# Nanobody variants against a DUF2203 family protein

Target, a DUF2203 family protein from the Terrabacteria group: MAERHYTLEQANAALDWVRERIDRLRTAREGLNDEEAREALHEAGPTNGGGQPGRVVSDAFLEMRNALTELQAMEVVLRDLDRGLVDFPSMRDGREVFLCWEEGEEEIGFWHDLDSGYGGRNPL

Starting nanobody: QLQLVESGGGLVQAGGSLRLSCTASGSANLMGWFRQGPGKEREFVAVIDVSGGITYYVDSVKGRFTISRDNAKNTLYLQMNSLKSEDTAVYYCAALDEGDPVRLYWGKGTRVTVSS

The site is a largely helical face that includes target L32, V57, F61, M64, R65 and L68, bordered by a strand carrying L78 and R79. The nanobody covers the helices with framework and loop residues, and its third binding loop, CDR3, reaches the strand. Numbering is sequential along each chain and follows no antibody scheme.

All structures here are computed, and each mutation's effect is inferred from those predictions rather than measured. Each mutant is made from, and compared with, the best design so far, called the incumbent.

## CDR3 and CDR2 at the edges of the site

The first mutant, D100→L, replaces a CDR3 aspartate that lies against target R79 and forms a salt bridge with it. The change is predicted to destabilize the complex severely. No reliable pose emerges, so contacts cannot explain the result. Leucine may suit this polar edge or the loop's shape poorly.

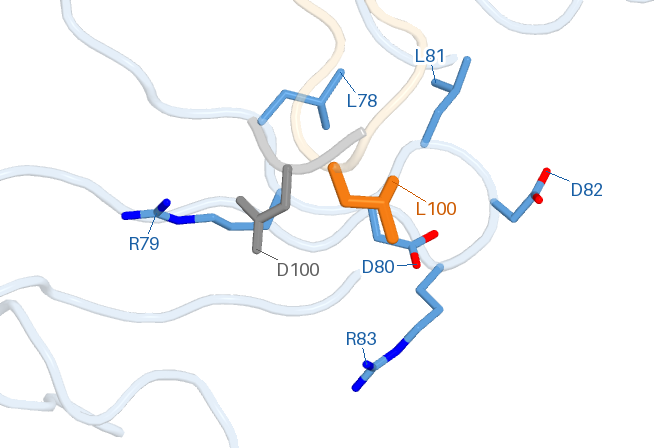
D100→L is overlaid on the earlier pose near target R79, D80 and L81, with the old side chain gray, the new one orange and target residues blue. Here and below, any dashes link polar atoms that lie close in one sampled model; the text goes by what most predictions agree on, which may be fewer bonds.

D49→K + E98→L alters an aspartate with no consistent target partner and a glutamate paired with target R29. Strong stabilization is predicted, and this mutant becomes the incumbent. K49 forms salt bridges with target E36 and E39 and touches V57, while L98 rests against target L32 and M64. Binder D100 loses its bridge to target R79, and binder V102 its backbone hydrogen bond to target L78. Better charge matching and added nonpolar packing probably outweigh these losses, though neither mutation can be credited alone.

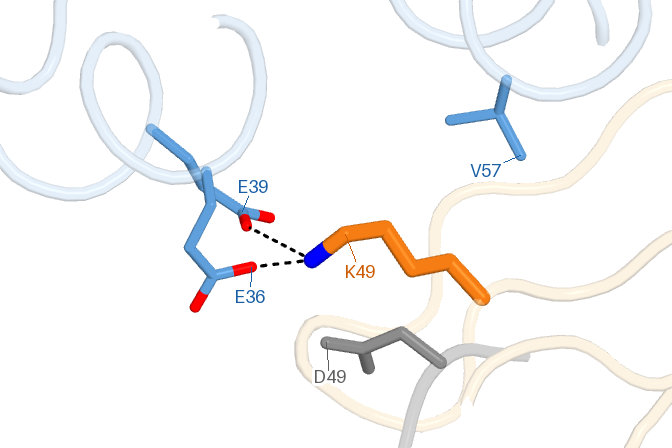
D49→K is shown with target E36, E39 and V57.

In I54→N + V102→L, the outgoing isoleucine touches target E39, P53 and V57, and the valine sits among target L25, M64, L68 and L81. Together the mutations are predicted to destabilize the complex greatly. N54 hydrogen-bonds to target E39, L102 retains only target L25 and L68, and binder K49 loses its bridge to target E36. Leucine may fit the valine's niche badly, but the two effects are not separated.

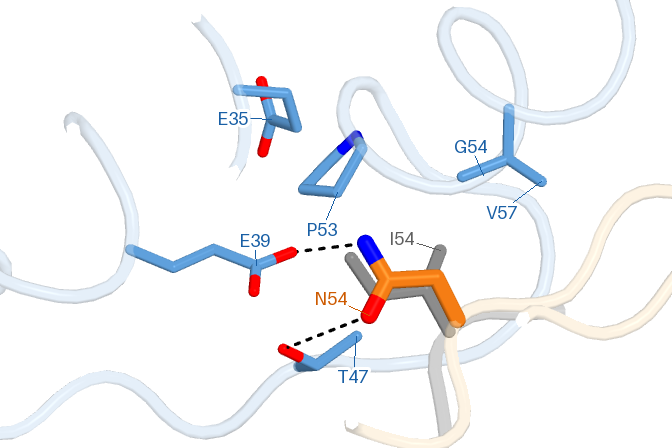
I54→N appears beside target E39, P53 and V57.

G52→S adds a side chain to a CDR2 glycine that just grazes target E39. Predicted stability is essentially unchanged, so the incumbent stays. S52 hydrogen-bonds to that glutamate while binder I54 loses touch with target V57, perhaps an even trade.

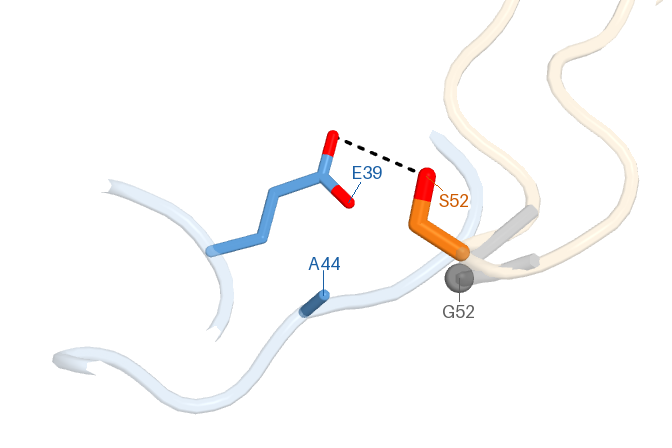
G52→S is drawn with target E39 and A44.

## The framework face and its flanking loops

Binder G32 makes only glancing contact with target F61, and G32→I puts a branched side chain there. The complex is predicted to be much less stable. I32 does meet the ring, but the nanobody shifts: its V47 leaves target S58 and F61, and its F44 leaves target L62. Isoleucine is probably too bulky for the space.

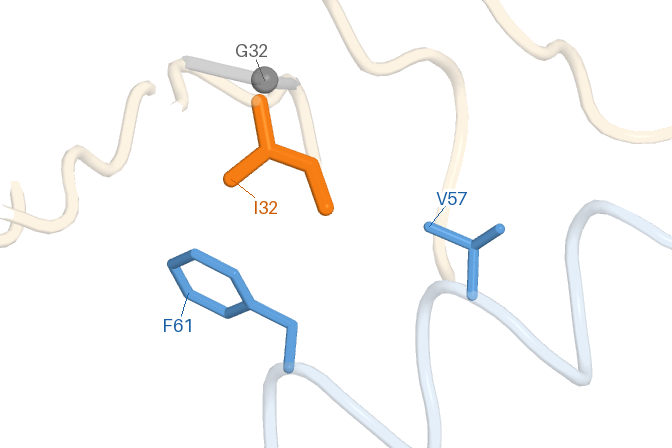
G32→I is shown near target V57 and F61, with the old binder overlaid on the new pose.

I54→S shortens the side chain lying against target E39, P53 and V57. The prediction is neutral, and the mutation is not kept. S54 hydrogen-bonds to target E39, which loses its bridge to binder K49, while CDR3 regains its bonds to target L78 and R79. This tolerance of a polar residue casts suspicion on V102→L in the earlier pair, although serine and asparagine need not behave alike.

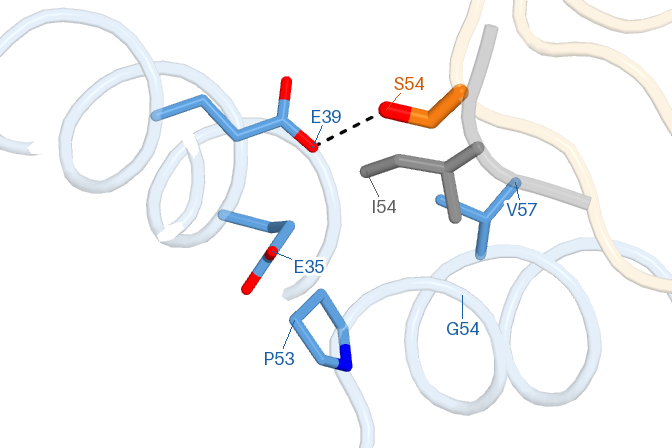
I54→S appears with target E39, P53 and V57.

D100→P removes an aspartate that, in the incumbent, touches target D80, hydrogen-bonds to the backbone of target L81 and sits near the negative charges of target D80 and D82. This mutation is predicted to stabilize the complex and is carried forward. P100 only brushes target R79, but binder V102 now packs against target L78 and recovers their backbone hydrogen bond. Binder K49 loses its bridge to target E39. Proline plausibly helps by removing charge repulsion and holding the loop in a shape that pairs with the strand.

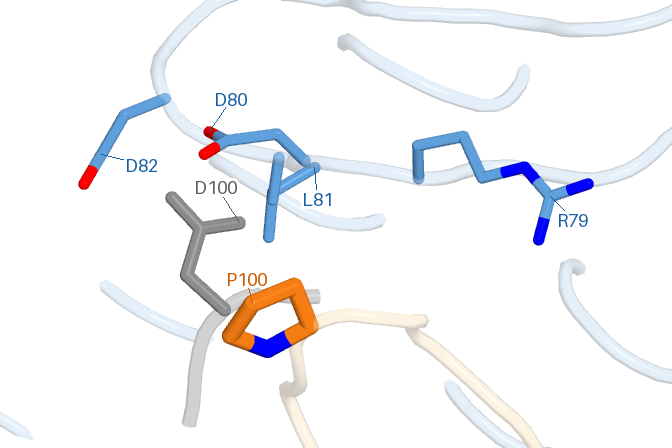
D100→P is shown beside target R79, D80, L81 and D82.

V47→K + Y56→D puts charges in place of a valine touching target V57, S58 and F61 and a tyrosine that lies along target G54, R55 and S58, hydrogen-bonding to R55. A large destabilization is predicted. The mutant cannot be placed on the target with confidence, so its contacts are unknown. Burying charge in a closely packed surface is a likely cost of either mutation.

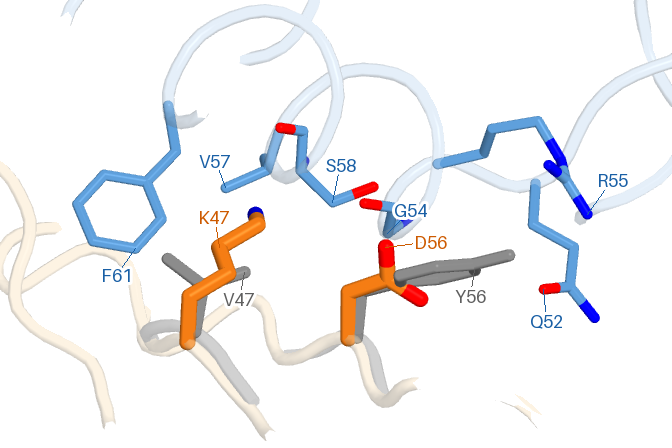
V47→K + Y56→D is overlaid on the earlier pose near target G54, R55, V57, S58 and F61.

L30→W + K49→E enlarges a leucine resting on target L32 and F61, and reverses the charge of a lysine that pairs with target E36 and touches V57. This pair is predicted to destabilize the complex sharply. W30 keeps the leucine's partners and adds target V57, but E49 pairs with target R38 in a shifted pose, and binder V47 loses target V57 and S58. Repulsion from the target's glutamates could drive the move, as could the tryptophan's bulk.

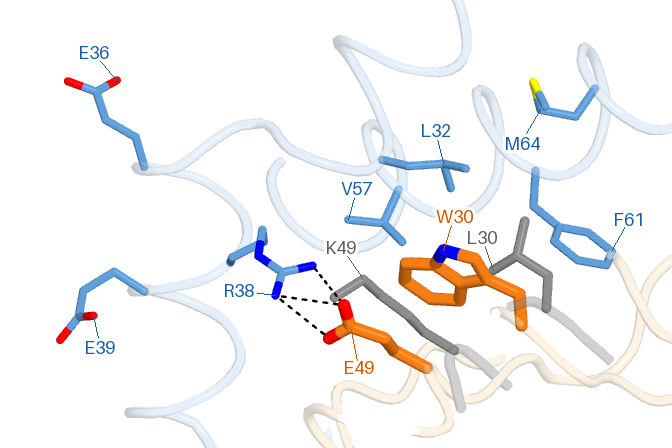
L30→W + K49→E is drawn with target L32, E36, R38, V57 and F61.

## The CDR2 rim and the far end of CDR3

G52→R + L104→Y changes the glycine skimming target E39 and a leucine that lies against target R65 and L68, with a backbone hydrogen bond to target Q72. Predicted stability falls steeply. R52 reaches target E36, while Y104 touches target L68 and T69 but lacks the leucine's other contacts. The aromatic ring may sit poorly on this helix, though the arginine could also contribute.

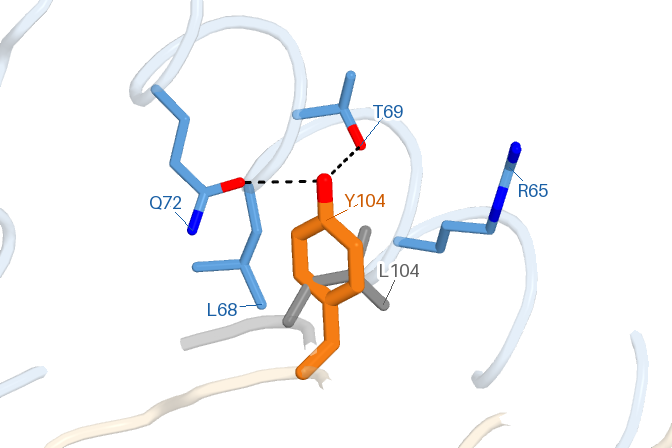
L104→Y is shown with target R65, L68, T69 and Q72.

G52→Y alone places a ring where glycine scarcely reaches target E39. It is predicted to destabilize the complex. Y52 contacts target E36, E39 and A40, yet across the interface binder V102 loses its backbone bond to target L78. Bulk at this rim may disturb the seating of CDR3, so added local contact need not be a gain.

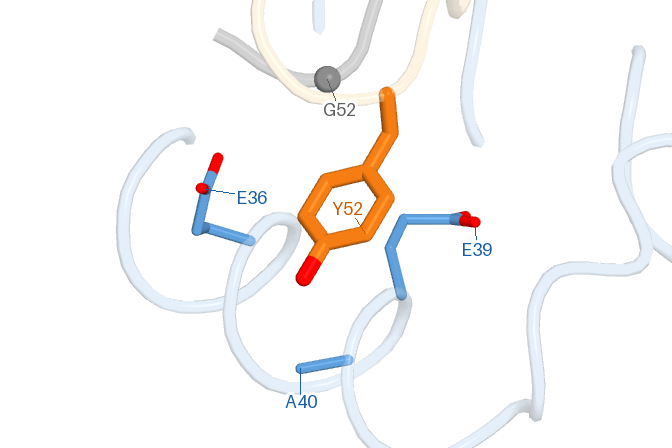
G52→Y appears beside target E36, E39 and A40.

Y56→F + L104→K takes the hydroxyl from the tyrosine hydrogen-bonded to target R55 and replaces the leucine against target R65 and L68. The predicted result is a far less stable complex. With no dependable pose, any explanation is tentative: lysine would bring positive charge close to target R65, and phenylalanine cannot make a side-chain hydrogen bond.

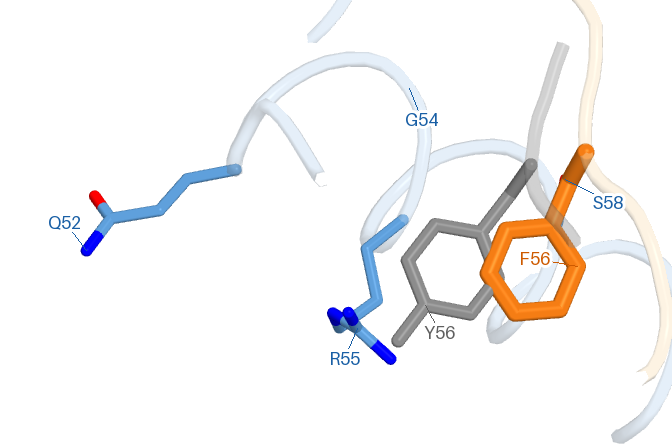
Y56→F is drawn with target G54, R55 and S58.

K49→E + R103→L removes two positive side chains, one paired with target E36 and the other resting on target Q72. Severe destabilization is predicted, again without a trustworthy pose. Glutamate at binder position 49 would face an acidic patch, a plausible penalty in both mutants that carry it, but neither tests it alone.

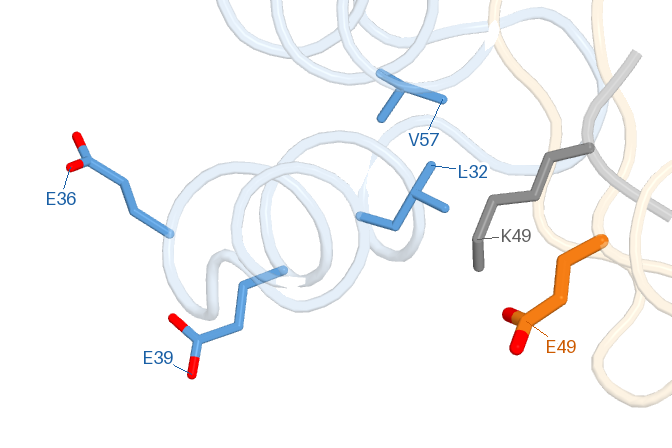
K49→E is shown near target L32, E36, E39 and V57.

L30→F + L104→Q exchanges the leucine on target L32 and F61 and the leucine on target R65 and L68. These mutations are predicted to destabilize the complex substantially. Both new residues keep those partners, and Q104 adds hydrogen bonds to target T69 and the backbone of R65. However, the pose moves, separating binder V47 from target S58 and binder K49 from target V57. The new bonds apparently fail to make up for the altered fit.

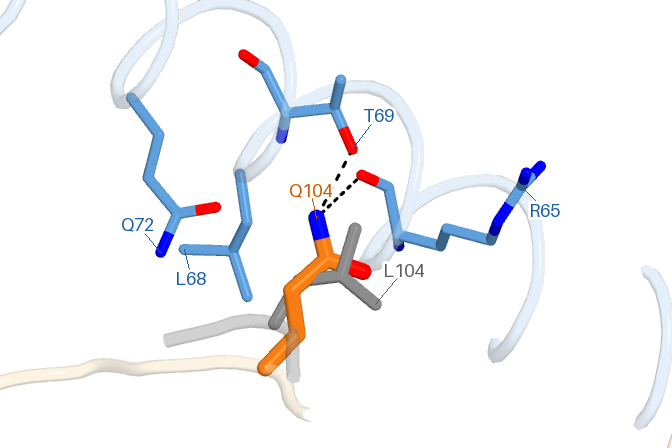
L104→Q appears with target R65, L68, T69 and Q72.

R103→F swaps the arginine lying against target Q72 for an aromatic residue. A large drop in stability is predicted. F103 still touches that glutamine, but binder W106 loses target R65 and binder F44 loses target F61. The local contacts do not explain the size of the effect. The position may need a flexible, polar side chain.

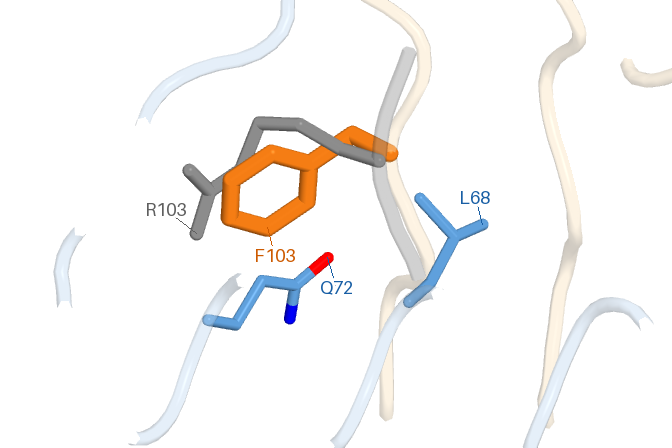
R103→F is drawn beside target L68 and Q72.

## The center of the helical face

L96→I moves the branch point of a side chain touching target F61 and M64. The change is predicted to stabilize the complex, making this mutant the incumbent. I96 keeps both partners and also reaches target L68. Since size and hydrophobicity hardly change, a closer match in shape is the likely reason.

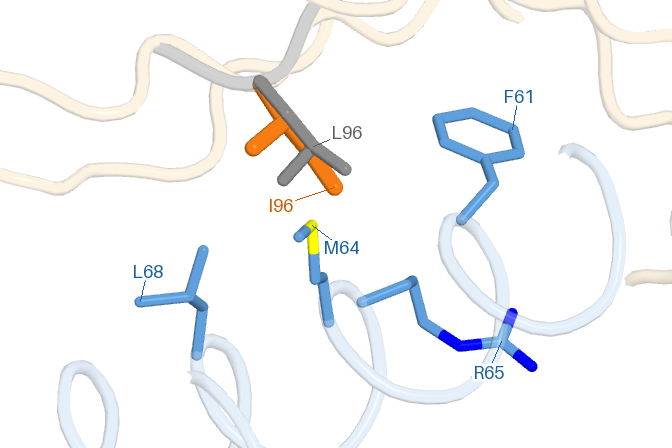
L96→I is shown with target F61, M64, R65 and L68.

G32→A adds a methyl group to the glycine at the edge of target F61. No appreciable change in stability is predicted, and glycine is retained. A32 meets the ring, while binder F44 loses it and binder F34 loses target R65. The space seems to admit alanine, without benefit, but not isoleucine.

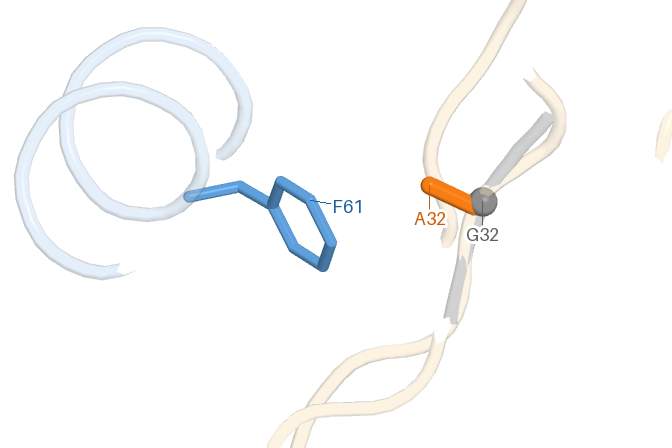
G32→A appears next to target F61.

## The interface as a whole

The best design carries D49→K + L96→I + E98→L + D100→P. It has a confidently modelled interface and is predicted to form a much more stable complex than the starting nanobody.

Final nanobody: QLQLVESGGGLVQAGGSLRLSCTASGSANLMGWFRQGPGKEREFVAVIKVSGGITYYVDSVKGRFTISRDNAKNTLYLQMNSLKSEDTAVYYCAAIDLGPPVRLYWGKGTRVTVSS

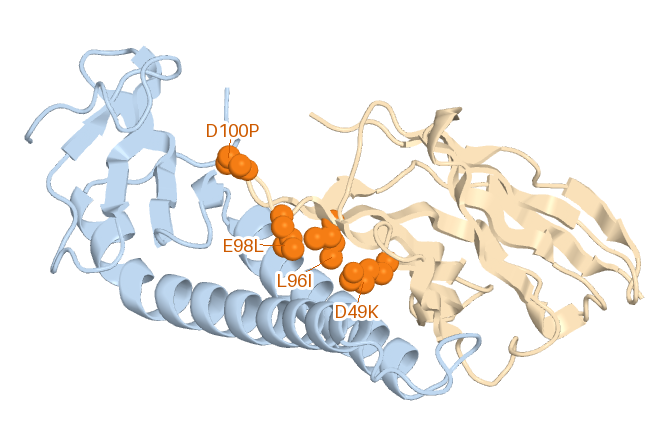
The whole final complex has the target in pale blue and the binder in pale orange, with side chains that differ from the start as orange spheres.

The predictions favor a close, nonpolar cover over the target's V57 to L68 stretch, supplied by binder L30, F34, F44, V47, I96, L98, L104 and W106, with Y56 alongside. Shape matters here: isoleucine is preferred to leucine at binder position 96, and position 32 does best as glycine or alanine.

Near target E36 and E39, they favor lysine at binder position 49, although its gain is seen only together with L98. Its salt bridges vary between models, and in the final one it simply lies against target L32 and V57. Binder position 52 suits glycine or serine, and 54 accepts isoleucine or serine. On the strand side, the preferred CDR3 has proline at 100, V102 bonded backbone to backbone with target L78, and R103 against target Q72.

The predictions disfavor bulk at binder positions 32 and 52, leucine at 100 and phenylalanine at 103. Less certainly, because the evidence comes from paired mutations, they also argue against charges at 47 and 56, glutamate at 49, larger residues at 30 and 102, and replacing L104.